Nanobody design against ketohydroxyglutarate aldolase

The starting design is a 123-residue nanobody that lays its CDR2 and CDR3 loops across the strands and adjoining helices of its target, ketohydroxyglutarate aldolase. All structures and binding changes described here come from a computational model that scores predicted interfaces, and none is measured.

Target sequence: MSGAEVHVYVITISTQHPLEPVVSELQSRGLQVKQVLAALGQVIGEGSEDVAEKLRGISAVESVDAQQQYRALDDDA

Starting nanobody: DVQLVESGGGLVQPGGSLRLSCAASGFTSDNYVLGWFRQAPGKEREFIGAILLSLNVIFYAVSVKGRFTISRDNSKNTLYLQMNSLRPEDTAVYYCAAIYVGGGLTFYDEIYWGQGTLVTVSS

Numbering runs sequentially along each chain, without an antibody scheme. In the binder's CDR2, Phe59 covers a largely hydrophobic patch that includes target Val10, Leu37 and Ile44. In CDR3, Phe107 rests against the helix carrying target Leu19 and Val23. The binder's framework residues Phe37 and Phe47 meet target Leu40. Each candidate makes its swaps in the best design so far.

The first candidate combines Leu52Ser and Asp109Lys. Leu52, in CDR2, lies against target Gln35 and Ile44, while Asp109, in CDR3, hydrogen-bonds to the backbone of target Ala38 and Ala39. Predicted affinity increases, and both swaps are kept. Binder Ser52 and Ser54 now hydrogen-bond to Gln35, and binder Leu55 gains contact with Gln35 and Ile44. Lys109 touches Ala38 without the backbone bonds. The small serine may let CDR2 settle around the glutamine, though this candidate cannot separate the two swaps.

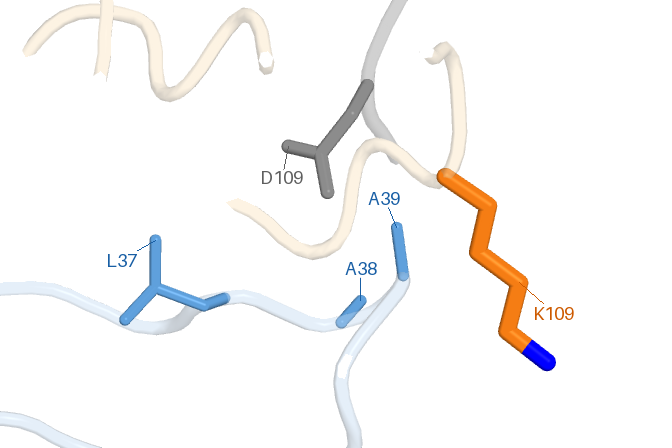
Asp109Lys, with the old side chain in gray, the new one in orange, and target Leu37, Ala38 and Ala39 in blue. In every panel, a dashed line is a polar contact in that particular model; the discussion ignores those that don't recur across predictions.

Ile99Leu and Val101Tyr change CDR3 residues that contact target Leu40 and Gln35, respectively. The calculation disfavors the pair. Leu99 only grazes target Leu37, while Tyr101 reaches Gln35 and Leu37 and bonds to the backbone of target Val36. Binder Phe107, however, loses target Leu19 and Val23, suggesting that a local gain comes at the expense of the rest of the loop.

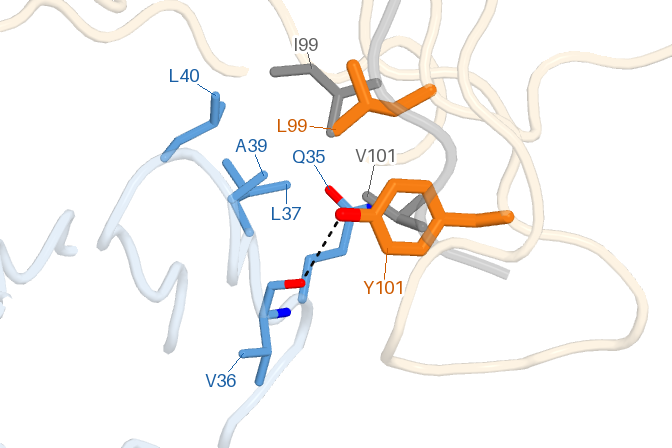
Val101Tyr and Ile99Leu beside target Gln35, Val36, Leu37, Ala39 and Leu40.

Next come Ser52Phe and Asn56Trp in CDR2. Ser52 bonds to target Gln35, and Asn56 lies against target Tyr70, pairing with it backbone to backbone. This candidate is far inferior by the score. The model cannot place it reliably. Two bulky rings may crowd the loop, but neither can be blamed individually.

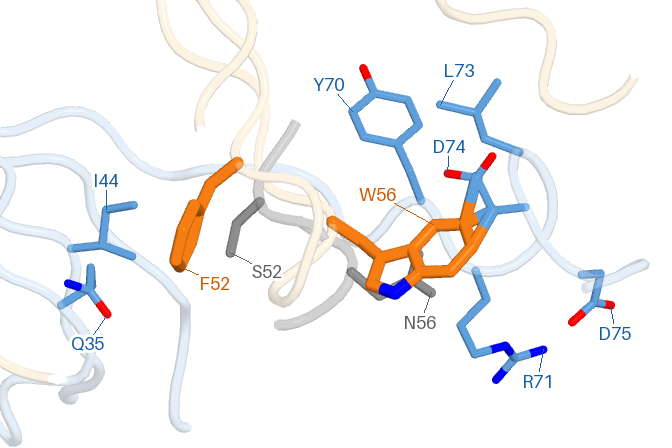
Asn56Trp and Ser52Phe with target residues including Gln35, Ile44, Tyr70 and Arg71.

Ser54Met with Val101Tyr alters both loops where they meet target Gln35, which Ser54 hydrogen-bonds to and Val101 leans on. The combination is predicted to be harmful. No dependable structure is available to explain why. Tyr101 has now appeared in two disfavored pairs, which casts suspicion on it without isolating its effect.

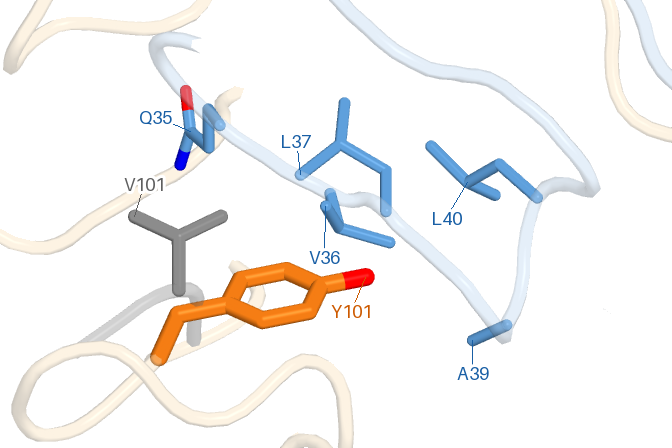
Val101Tyr near target Gln35, Val36, Leu37, Ala39 and Leu40.

Ser54Lys, on its own, replaces the same hydrogen-bonding partner of target Gln35. The swap is predicted to be neutral and is not carried forward. Lysine makes only glancing contact with the glutamine, so the bond from Ser54 appears dispensable.

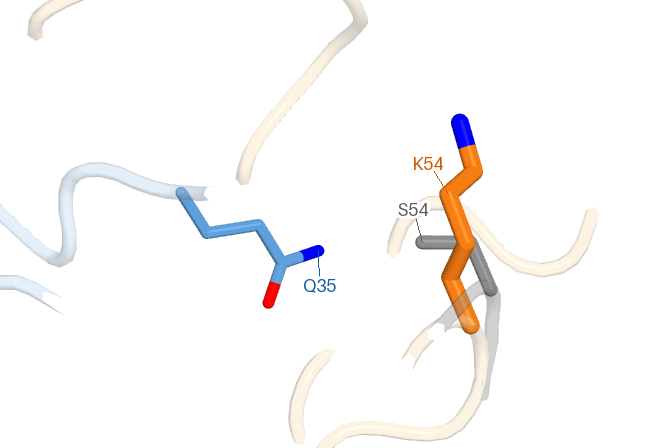
Ser54Lys next to target Gln35.

Another candidate pairs Phe59Leu with Tyr108Leu. At this stage Phe59 contacts target Val10, Leu37, Ile44 and Gln67, whereas Tyr108, in CDR3, just brushes target Ala38 and Ala39. Predicted affinity is about unchanged, and the best design so far stands. Leu59 retains Val10 and Ile44, and Leu108 remains peripheral. Leucine may cover enough of the hydrophobic patch, or gains elsewhere, such as binder Val101 reaching Leu37, may compensate.

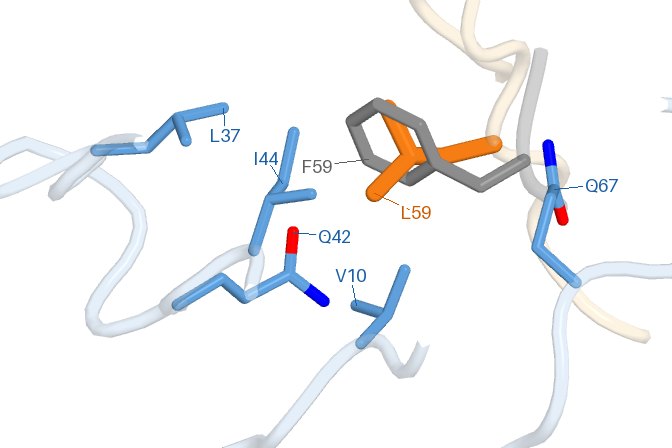
Phe59Leu among target Val10, Leu37, Gln42, Ile44 and Gln67.

Leu55Met changes a CDR2 residue resting on target Lys34, Gln35 and Ile44. The calculation favors it, and it joins the best design so far. Methionine keeps those neighbors and adds target Val8 and Glu46, while binder Ile99 and Val101 pick up target Leu37. Its longer, unbranched chain probably spreads across the strands more easily than the forked end of leucine.

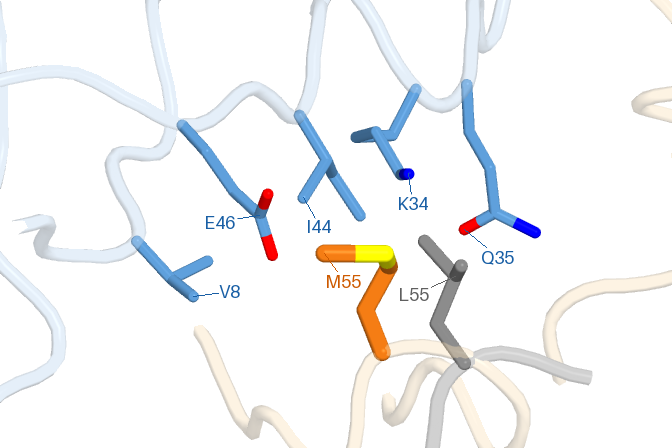
Leu55Met against target Val8, Lys34, Gln35, Ile44 and Glu46.

Asp30Asn removes a charge from CDR1, where Asp30 is only marginally in touch with target Gln35. Predicted affinity decreases. Asn30 has no consistent partner, and contacts from binder Ile99 to target Leu37 and from binder Lys109 to target Ala39 disappear. The effect may be indirect, since the local contacts do little to explain it.

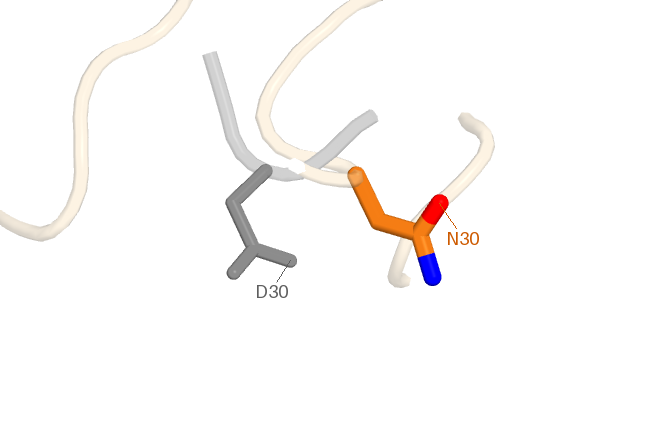
Asp30Asn, with no target residue close enough to be drawn.

Ser54Pro puts a ring in place of the CDR2 serine bonded to target Gln35. It is predicted to be deleterious. Proline hardly meets Gln35, and although the backbone of binder Leu53 gains a bond there, binder Met55 loses target Glu46 and binder Phe107 loses target Val23. Because lysine is tolerated at this position, proline's constraint on the backbone is a likelier cause than the missing hydroxyl.

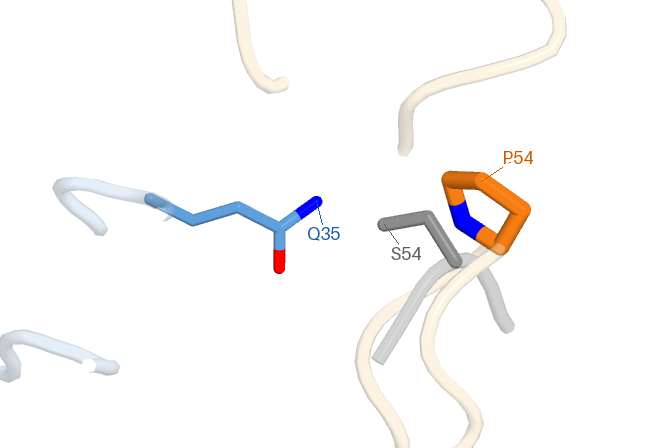
Ser54Pro beside target Gln35.

Ser52Leu and Lys109Asp restore two starting residues, now with Met55 present. Ser52 bonds to target Gln35, and Lys109 lies along target Ala38 and Ala39. The result is inferior by the score. Asp109 recovers its backbone bonds and Leu52 again covers Gln35 and target Ile44, but binder Ser54 loses its bond to Gln35, and Met55 loses both Gln35 and target Glu46. Leucine may compete with Met55 for the same surface, although the aspartate could also contribute.

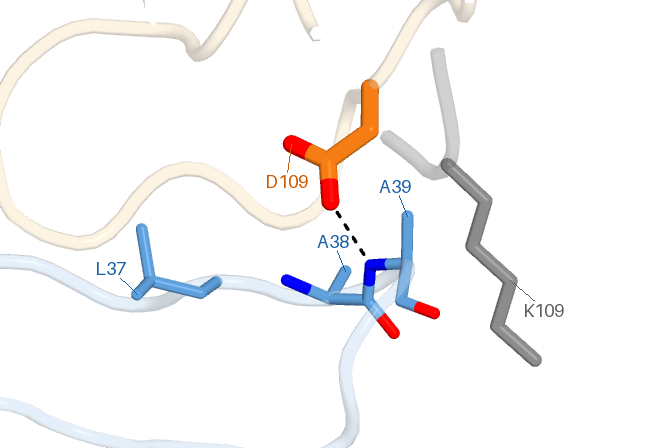
Lys109Asp with target Leu37, Ala38 and Ala39.

Lys109Ile places a branched hydrocarbon where lysine meets target Ala38 and Ala39. Predicted affinity decreases sharply. The model finds no trustworthy binding arrangement. Hydrophobicity alone seems insufficient beside these alanines, and branching close to the backbone may fit CDR3 poorly.

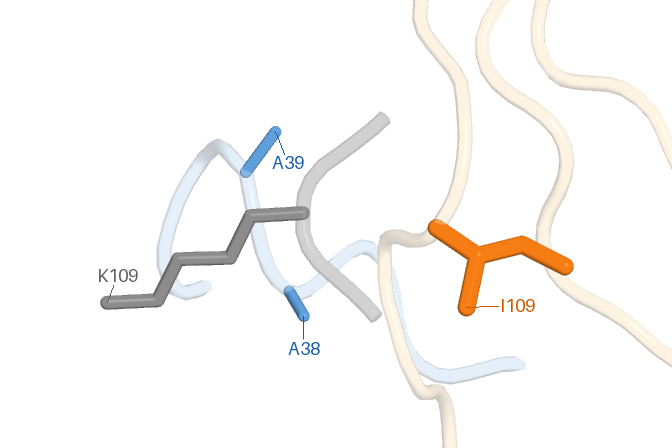
Lys109Ile laid onto the earlier design's pose, beside target Ala38 and Ala39.

Phe107His changes the CDR3 ring nestled among target Leu19, Glu20, Val23 and Val36. The calculation strongly disfavors it, and the binder's placement becomes uncertain. Histidine is also aromatic, but its smaller, more polar ring is probably a poor match for this mostly hydrophobic site.

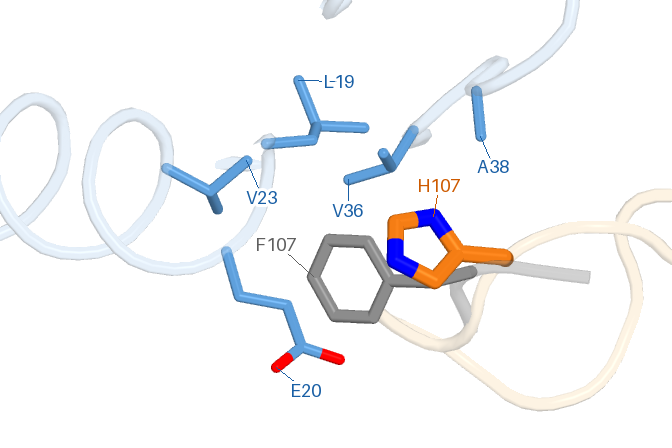
Phe107His among target Leu19, Glu20, Val23, Val36 and Ala38.

In CDR2, Val57Asp replaces a side chain touching target Val8 and Gln67. This is predicted to be very harmful. There is no reliable structure to inspect, but a plausible cause is the cost of stripping water from a carboxylate next to the nonpolar Val8.

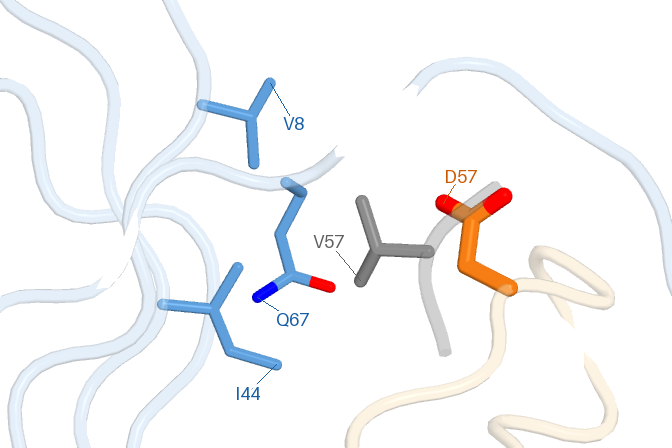
Val57Asp near target Val8, Ile44 and Gln67.

Thr106Ser and Lys109Gln come together in CDR3. Thr106 skims target Val36, and Lys109 contacts target Ala38 and Ala39. The pair is disfavored by the calculation. Ser106 stays marginal, while Gln109 bonds to the backbone of Val36 and Ala38 and settles against target Leu37, which binder Ile99 no longer touches. The added hydrogen bonds apparently do not repay the altered packing.

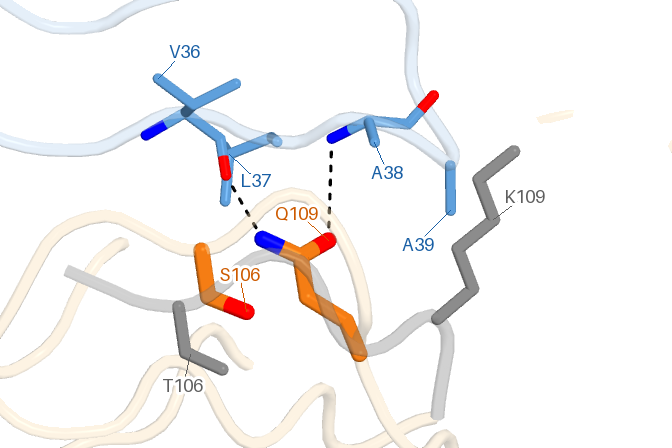
Lys109Gln and Thr106Ser by target Val36, Leu37, Ala38 and Ala39, with the old binder laid onto the new pose.

Ile51Leu accompanies Lys109Arg in the next candidate. Ile51, in CDR2, has no stable contact with the target, while Lys109 rests on target Ala38 and Ala39. Together the swaps are predicted to be strongly deleterious. Leu51 reaches target Tyr70, but Arg109 scarcely meets Ala38, and binder Met55 loses target Val8 and Glu46. Keeping the positive charge does not protect this design, though either swap could be responsible.

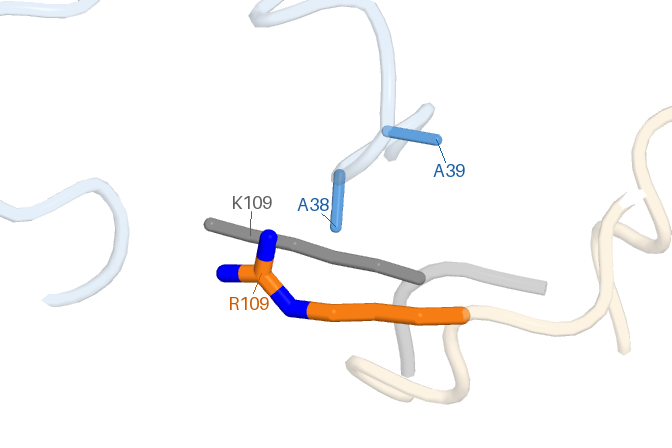
Lys109Arg beside target Ala38 and Ala39.

Asp30Pro returns to the CDR1 aspartate at the fringe of target Gln35. By the score, it is inferior to the best design so far. Proline makes no lasting contact, binder Met55 loses target Glu46, and binder Lys109 loses target Ala39. As asparagine is also disfavored, the aspartate may help through its charge or by shaping the loop, but the contacts do not settle this.

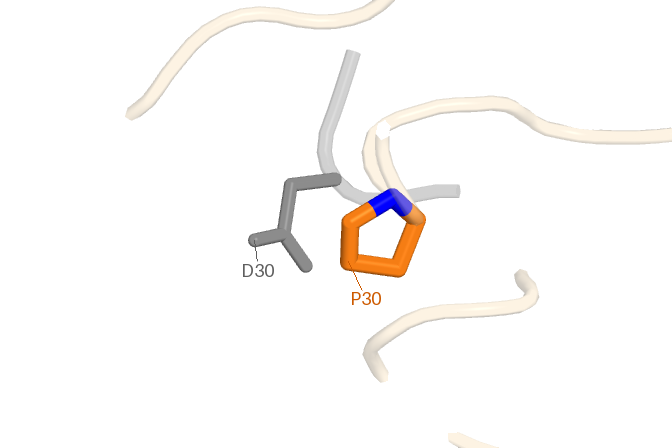
Asp30Pro, with no target residue near enough to appear.

Phe107Thr puts a short, hydroxyl-bearing side chain in place of the ring against target Leu19, Glu20, Val23 and Val36. A large decrease in predicted affinity follows, with no well-defined pose. Taken with the histidine result, this suggests that the site needs a large nonpolar side chain.

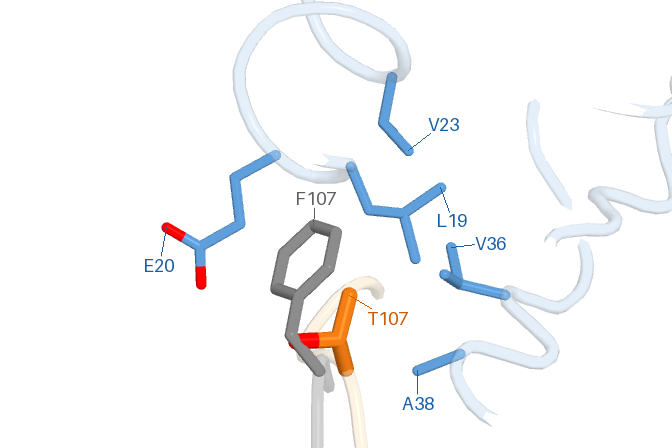
Phe107Thr among target Leu19, Glu20, Val23, Val36 and Ala38.

Phe59Trp enlarges the CDR2 ring, which in the best design so far touches target Val10 and Ile44. The swap is predicted to be beneficial and is kept. Tryptophan holds those contacts, extends to target Leu37 and hydrogen-bonds to target Gln42, while binder Ile51 gains target Tyr70. The indole seems suited to a hydrophobic patch with a polar rim, offering a broader face and an NH donor that phenylalanine and leucine lack.

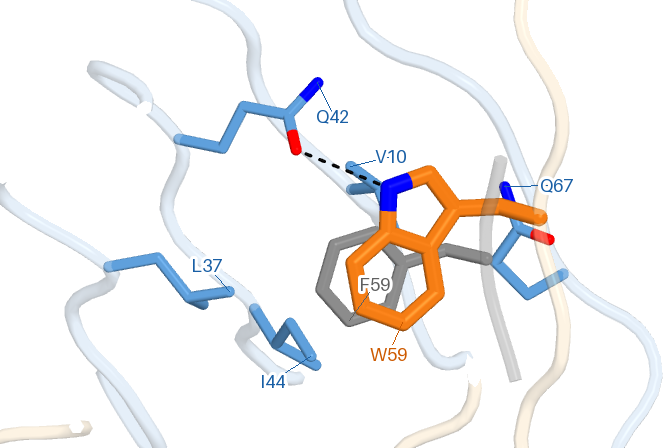
Phe59Trp among target Val10, Leu37, Gln42, Ile44 and Gln67.

Lys109Asp, now made alone, reverses the charge of the residue lying on target Ala38 and Ala39. Predicted affinity decreases. Aspartate touches both alanines and bonds to the backbone of Ala39, while binder Val101 loses target Leu37. This isolates a preference for lysine over aspartate in this background, although the local contacts do not explain it.

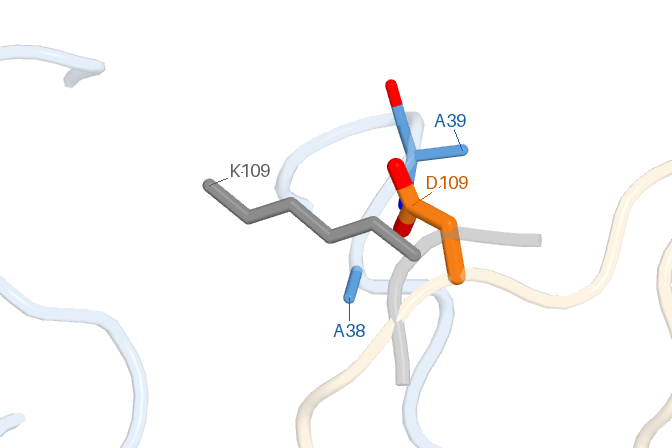
Lys109Asp next to target Ala38 and Ala39.

The best design overall carries Leu52Ser, Leu55Met, Phe59Trp and Asp109Lys. It is far superior to the start by the score, and its interface is predicted with moderate confidence.

Final nanobody: DVQLVESGGGLVQPGGSLRLSCAASGFTSDNYVLGWFRQAPGKEREFIGAISLSMNVIWYAVSVKGRFTISRDNSKNTLYLQMNSLRPEDTAVYYCAAIYVGGGLTFYKEIYWGQGTLVTVSS

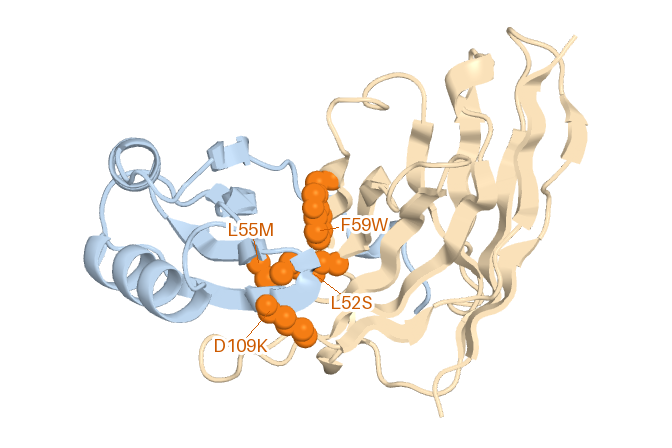
The whole final complex, with the target in pale blue, the binder in pale orange, and side chains that differ from the start as orange spheres.

Against this target, the predictions favor broad hydrophobic coverage of the strands, with polar partners for their glutamines. That means a flexible methionine at binder position 55 reaching target Val8, Ile44 and Glu46, a nonpolar valine at 57, and a tryptophan at 59 that covers target Val10 and Leu37 while bonding to Gln42. A small serine at 52 appears to suit target Gln35, although that position only ever changes in pairs. In CDR3, the predictions favor phenylalanine at 107 against the target helix and lysine at 109 beside target Ala38 and Ala39.

The swaps to avoid, by the same predictions, are a smaller polar residue at binder position 107, a negative charge at 57, isoleucine or aspartate at 109, proline at 54, and bulky rings at 52 and 56 together. Binder Asp30 is worth keeping despite its slight contact. An extra hydrogen bond is not enough reason to accept a swap when packing is lost elsewhere in the interface.